# A helical minibinder against a putative HxlR family transcriptional regulator

Target sequence: MTTQERTRSTPGHSEVTDPALCPTRRLLDHLGTRWTALVVKILAAWPQPEMRYSDLRRSTVGISAKMLAQTLREMEQAGLVHRRVEPTTPPRVHYSLTSKGRSLEELLVTVRSWAQENMATA

Starting binder sequence: SDEEDRELLREALRVAEELSERIAEAIRRGENKEEIIELYEDLLLHVALAVIYIKRRKKRGTATEEEIEEVNRAVRALAETSRALDRLLQ

Predicted complex (target, then binder):
Amino acid sequence: MTTQERTRSTPGHSEVTDPALCPTRRLLDHLGTRWTALVVKILAAWPQPEMRYSDLRRSTVGISAKMLAQTLREMEQAGLVHRRVEPTTPPRVHYSLTSKGRSLEELLVTVRSWAQENMATA
Amino acid sequence: SDEEDRELLREALRVAEELSERIAEAIRRGENKEEIIELYEDLLLHVALAVIYIKRRKKRGTATEEEIEEVNRAVRALAETSRALDRLLQ
């Protein structure tokens, strides 16, 4: 693994660093299953009660369509999301968090905030 | 009370450790992925509870460095378990 020189954004070393270069941020990104945690976060932040699959796909940077579909299937089987099919041509698929899914989001936020405050180099 | 939070912290950490070991074993045995995800949800719950209780004790000034390190270990184990589960689900 080749590590390139970090770009300094200010003199005197502040805590403001590029998220892609912060080891603590990478650890925090793994504090749920990588894709489950991302999907939960996006659905929890979405301003409408449901999110169309196409919007979810657009919002999930770094995940393939195949992996997103698999993640959503497993989340549905685990009771974390509700899947609704609108019978258009082609069908539109919508996702929303269940109450269990919202509880999972709250747990993830709890652990992530602790890690950010107390585990600078994990 | 603070004594209750101390006991709840100990219990959450104990259960989290057992769940981490159980999940690692389940992955090695190739157990049902849905069951492994349920164990992971339980692990996340107990790590989050430990965080809640240690935060209360820190606010009171009664948390020990040993307790804080135990919580940090549990958070690291959760992250390691998450990576293992991500590999399993690919």

The binder's second and third helices lie across a largely helical site on this putative HxlR family regulator. Target Leu104, Leu107, Leu108 and Val111 form a nonpolar strip leading to Trp114, Asn118 and Met119, and another patch runs from target Leu27 through a short loop to Arg34.

All structures and binding effects here are computed, and none has been tested experimentally. Each step is compared with the parent sequence, the best design so far.

## The nonpolar strip and its borders

Step 1, L44N + L78V, is predicted to bind much more weakly. In the parent, binder Leu44 rests against target Leu104, Leu107 and Leu108, and binder Leu78 against target Leu31. The variant has no reliable pose, but a polar amide among leucines and a shortened side chain could both undermine packing.

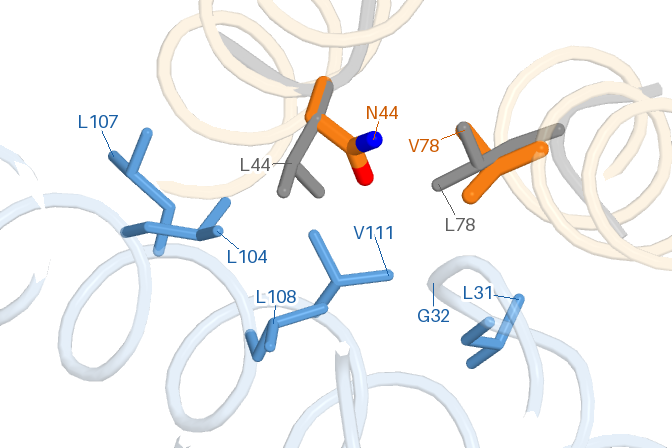
L44N + L78V overlaid on the parent pose near target Leu31, Leu104, Leu107 and Leu108, with old side chains gray, new ones orange and target residues blue. Each close-up shows one of several predicted models, with close polar atoms joined by dashes; the text follows the consensus of the predictions, so the two can differ.

In step 2, N72M + L78V, predicted binding is sharply reduced, and the binder's placement is uncertain. Binder Asn72 normally hydrogen-bonds to target Trp114, a role methionine fills poorly. L78V recurs from step 1, but is never tested alone.

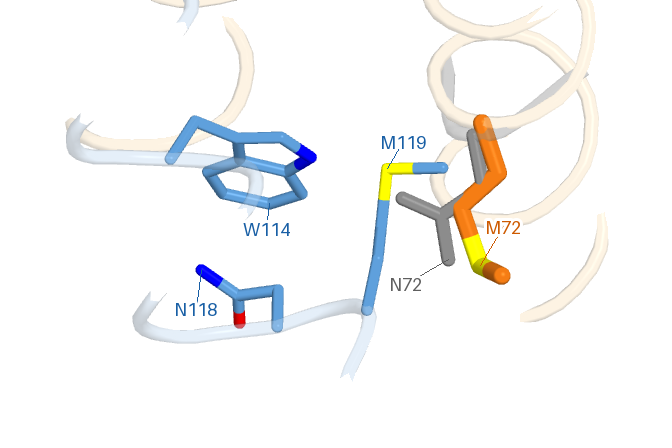
N72M overlaid on the parent pose beside target Trp114, Asn118 and Met119.

Step 3, E34L + Y40N + K55T + D86T, is far inferior by the score and yields no dependable complex. The parent's Tyr40 and Asp86 hydrogen-bond to the target backbone at Gly32 and Arg34, while its Lys55 lies against target Trp114. The replacements may be unable to reproduce these contacts.

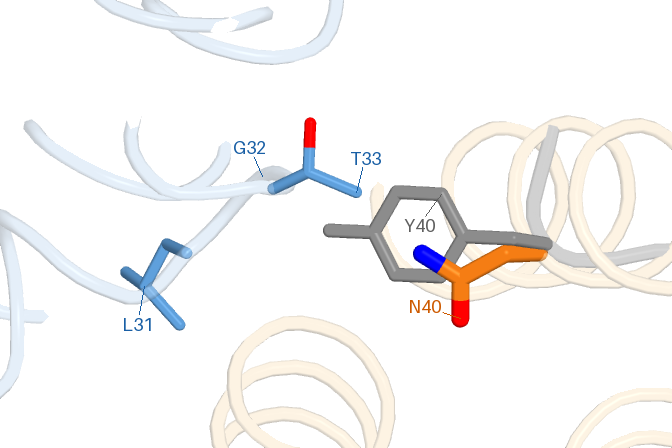
Y40N overlaid on the parent pose beside target Leu31, Gly32 and Thr33.

Step 4, E41Q + L89M, leaves predicted binding essentially unchanged, and the parent stays. Binder position 41 trades a salt bridge with target Lys100 for a hydrogen bond, and Met89 reaches target Glu74, which leucine only grazes. The effects may be small or may cancel.

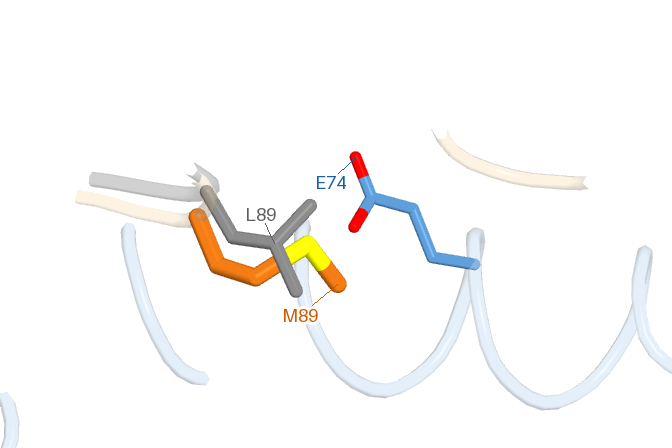
L89M beside target Glu74.

Step 5, E34Q + I37F + V51I + R83M, is predicted to bind more tightly and becomes the parent sequence. Binder Phe37 reaches target Leu80, where isoleucine has no stable contact. Binder Ile51, one carbon larger than valine, adds target Val111 to its contacts with Thr110 and Trp114. Binder Met83 stays against target His30, and Gln34 remains peripheral. Fuller nonpolar packing is a plausible cause, though no substitution is isolated.

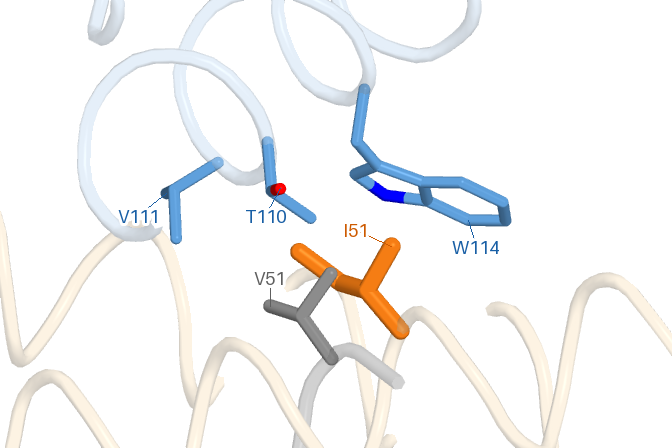
V51I beside target Thr110, Val111 and Trp114.

## Around target His30 and Trp114

With step 6, Y40R + S82D, the modelled interaction gets weaker. Binder Arg40 contacts target Gly32, whereas this parent's tyrosine only brushes Leu31. Binder Asp82 keeps serine's contact with target His30 and adds Thr33 and a hydrogen bond to the Gly32 backbone. These gains do not explain the result; partly burying two charges may cost more than they return.

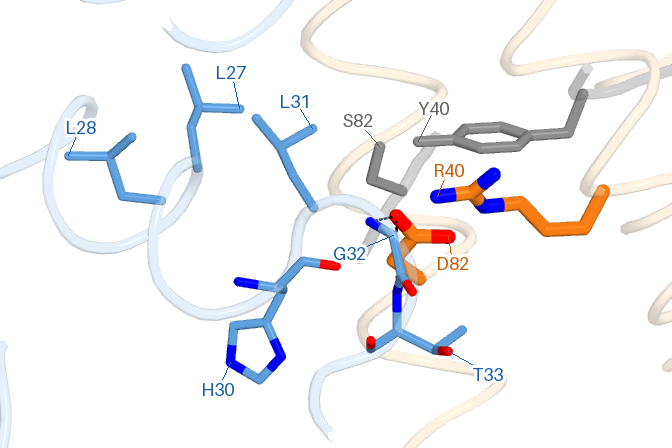
Y40R + S82D beside target His30, Leu31, Gly32 and Thr33.

Step 7, N72E + M83N, is expected to be a weaker binder. Binder Glu72 touches target Trp114 but lacks asparagine's hydrogen bond, and binder Ile54 and Lys58 lose contact with that ring. A new hydrogen bond from binder Asn83 to target His30 apparently does not compensate.

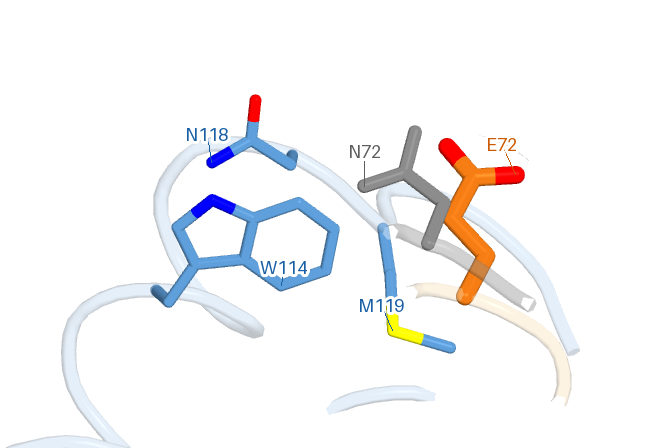
N72E beside target Trp114, Asn118 and Met119.

In step 8, I51W + V75L, predicted binding is greatly reduced, with no trustworthy pose. Binder Ile51 and Val75 both already meet target Val111, so larger side chains probably crowd this spot.

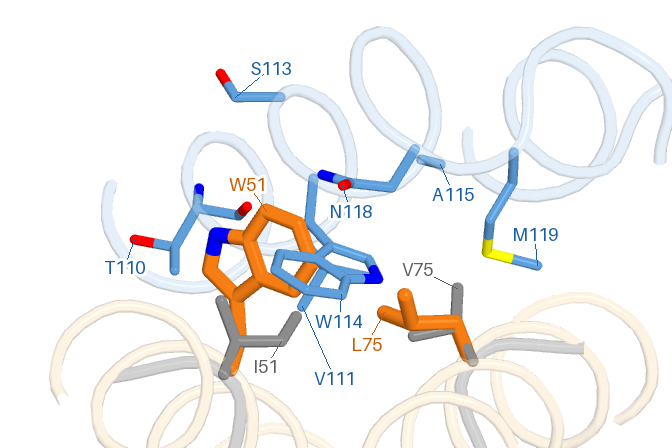
I51W + V75L overlaid on the parent pose near target Val111, Trp114 and Met119.

## From target Glu74 and Leu80 to Met119

Step 9, E41L + L89M, improves predicted binding, and both substitutions carry forward. Binder Leu41 gives up the salt bridge to target Lys100 and nestles against Leu80 and Leu104. Binder position 89 shifts from target Thr33 to Glu74, whose backbone also gains a hydrogen bond from binder Gln34. Since L89M brings no gain alongside E41Q in step 4, leucine's fit among nonpolar neighbours is the likelier cause, although the parents differ.

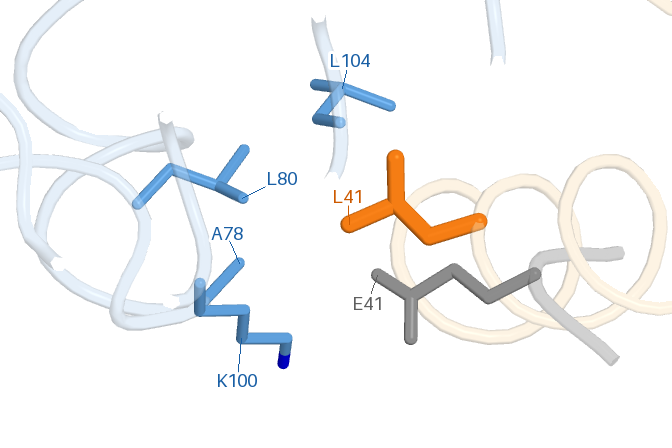
E41L among target Ala78, Leu80, Lys100 and Leu104.

Step 10, Q34E + I51V + I54T + M89L, is inferior by the score. Binder Glu34 loses the hydrogen bond to the target Glu74 backbone, Val51 no longer reaches target Val111, and Leu89 gives up packing against target Glu74. Binder Thr54 still meets target Trp114, but offers less nonpolar surface. Several losses may add up.

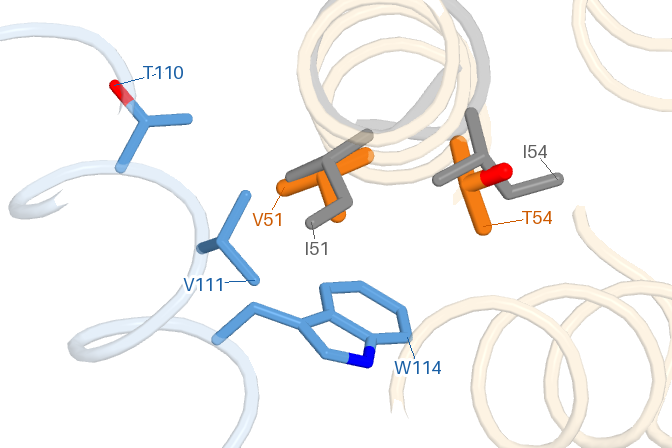
I51V + I54T beside target Thr110, Val111 and Trp114.

With step 11, R76L + M83I, the modelled interaction gets stronger, giving a new parent sequence. Binder Leu76 and Ile83 keep their predecessors' partners, target Met119 and His30. That histidine gains a hydrogen bond from binder Asp86 and loses one from Ser82, while binder Leu44 slips off target Leu107. The contacts give no clear explanation, though compact nonpolar side chains may suit these partners better than long, flexible ones.

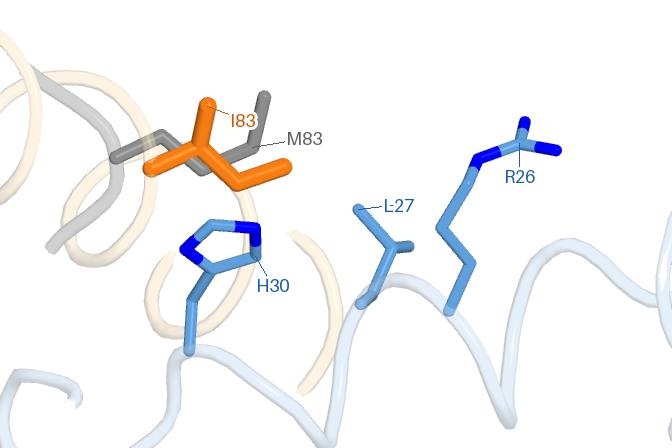
M83I beside target Arg26, Leu27 and His30.

Step 12, I51N + I68D + L76K + I83M, is expected to be a much weaker binder and cannot be placed reliably. Binder Asn51 puts a polar group where isoleucine meets target Val111 and Trp114. Binder Asp68 and Lys76 add charges at positions near target Trp114 and Met119, so lost nonpolar character is a reasonable suspect.

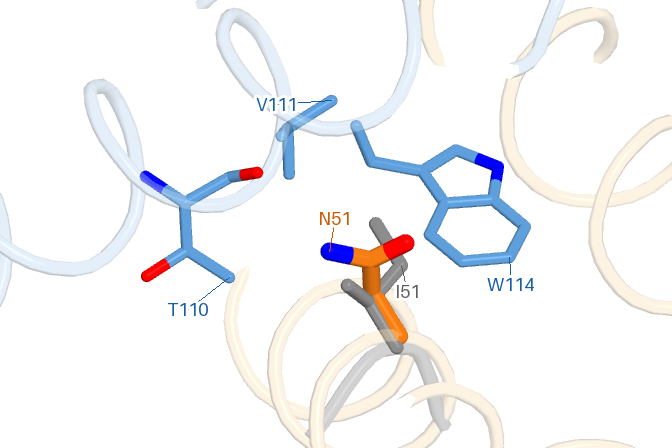
I51N overlaid on the parent pose beside target Thr110, Val111 and Trp114.

Step 13, L41E + L45A + L76R + I83R, is predicted to bind far more weakly. Binder Glu41 recovers the salt bridge to target Lys100 at the expense of packing against Leu80 and Leu104. Binder Ala45 and Arg83 now scarcely reach target Leu107 and His30, although Arg76 still meets target Met119. The restored charge pair seems a poor exchange for the packing lost.

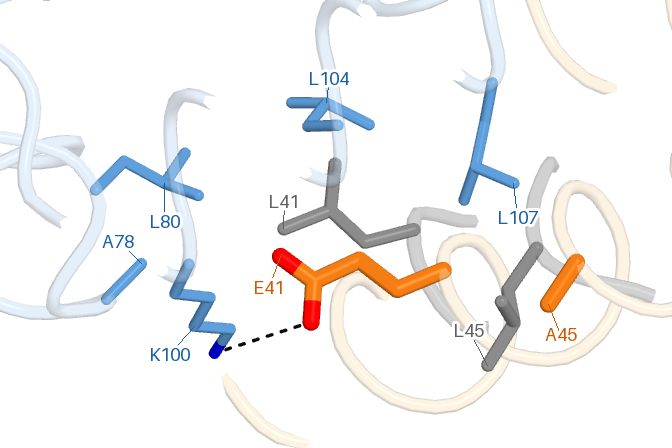
L41E + L45A near target Leu80, Lys100, Leu104 and Leu107.

## The target's Gly32 loop and the ends of the site

Predicted binding falls steeply in step 14, Y40Q + K58E. Binder Tyr40 covers target Gly32 and Thr33 and hydrogen-bonds to the Gly32 backbone, whereas glutamine only skims the loop. Binder Glu58 stays on target Trp114 but loses lysine's hydrogen bond to Asn118. Either loss could matter.

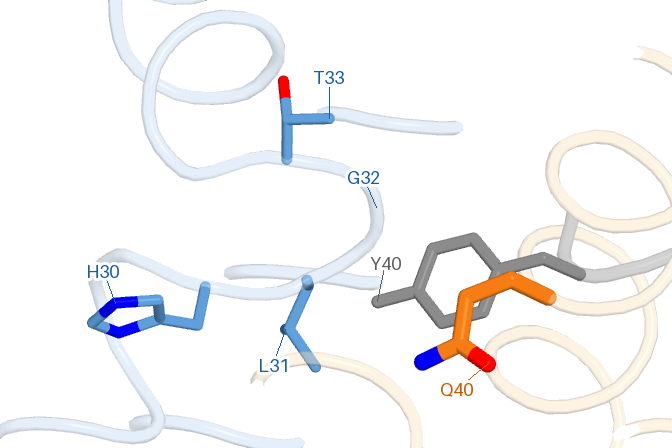
Y40Q beside target His30, Leu31, Gly32 and Thr33.

Step 15, A48S + N72F + L78P + D86G, is far inferior by the score, with no credible bound arrangement. Binder Phe72 cannot reproduce asparagine's hydrogen bond to target Trp114, and Gly86 has no side chain for target His30 or Arg34. Binder Ser48 adds polarity beside target Leu107, and Pro78 probably distorts the binder's third helix.

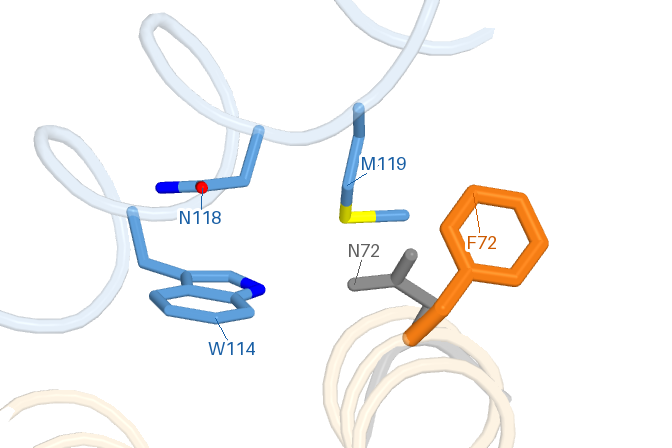
N72F overlaid on the parent pose beside target Trp114, Asn118 and Met119.

In step 16, Y40L + M89Y, the modelled interaction gets much weaker. Binder Leu40 still touches target Gly32 but loses the backbone hydrogen bond and the Thr33 contact. Binder Tyr89 hydrogen-bonds to target Glu74, while its backbone bond to target Gln70 disappears. As in steps 3, 6 and 14, replacing Tyr40 accompanies a setback, though never as a lone substitution.

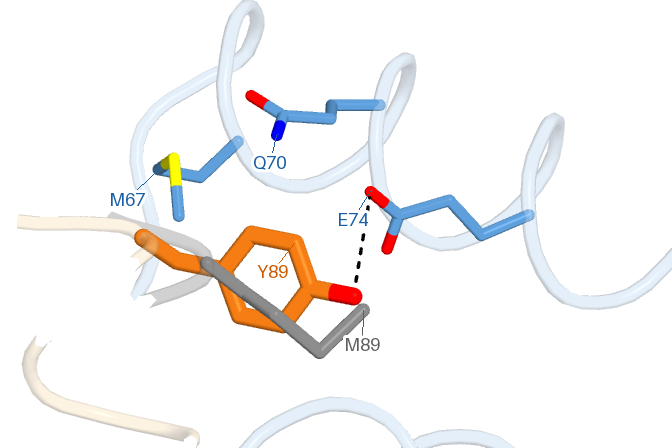
M89Y near target Met67, Gln70 and Glu74, with the parent binder overlaid on the new pose.

## The whole interface

The best design comes from step 11 and is predicted to bind much more tightly than the start. It carries E34Q + I37F + E41L + V51I + R76L + R83I + L89M.

Final binder sequence: SDEEDRELLREALRVAEELSERIAEAIRRGENKQEIFELYLDLLLHVALAIIYIKRRKKRGTATEEEIEEVNRAVLALAETSIALDRLMQ

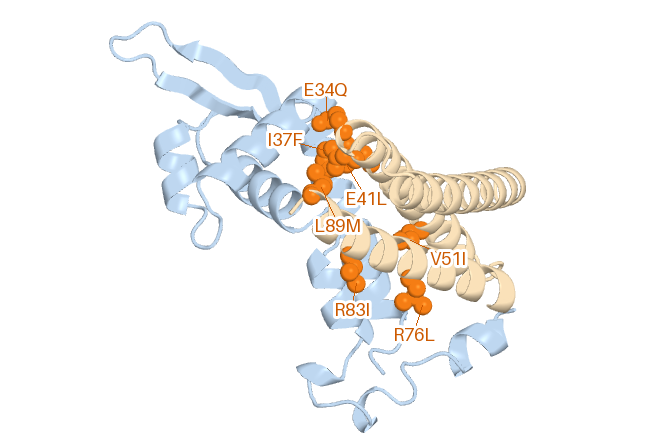
The final complex, with the target pale blue, the binder pale orange and side chains that differ from the start as orange spheres.

The predictions favor a continuous nonpolar face, with individual preferences inferred from grouped substitutions. Binder Phe37 and Leu41 cover target Leu80, while binder Leu44, Leu45, Ala48 and Ile51 follow the strip from target Leu104 to Trp114. On the third helix, medium-sized aliphatic side chains appear to suit binder positions 75 and 76 against target Met119, 78 against Leu31 and Val111, and 83 against His30.

Around that face, the models favor specific hydrogen bonds: binder Tyr40 to the target Gly32 backbone, Asn72 to target Trp114, Lys58 to target Asn118, Asp86 to target His30 and Arg34, and Gln34 to the target Glu74 backbone. They disfavor polar or shortened side chains along the strip, extra bulk at binder positions 51 and 75 together, helix-breaking residues, and replacements that give up these hydrogen bonds.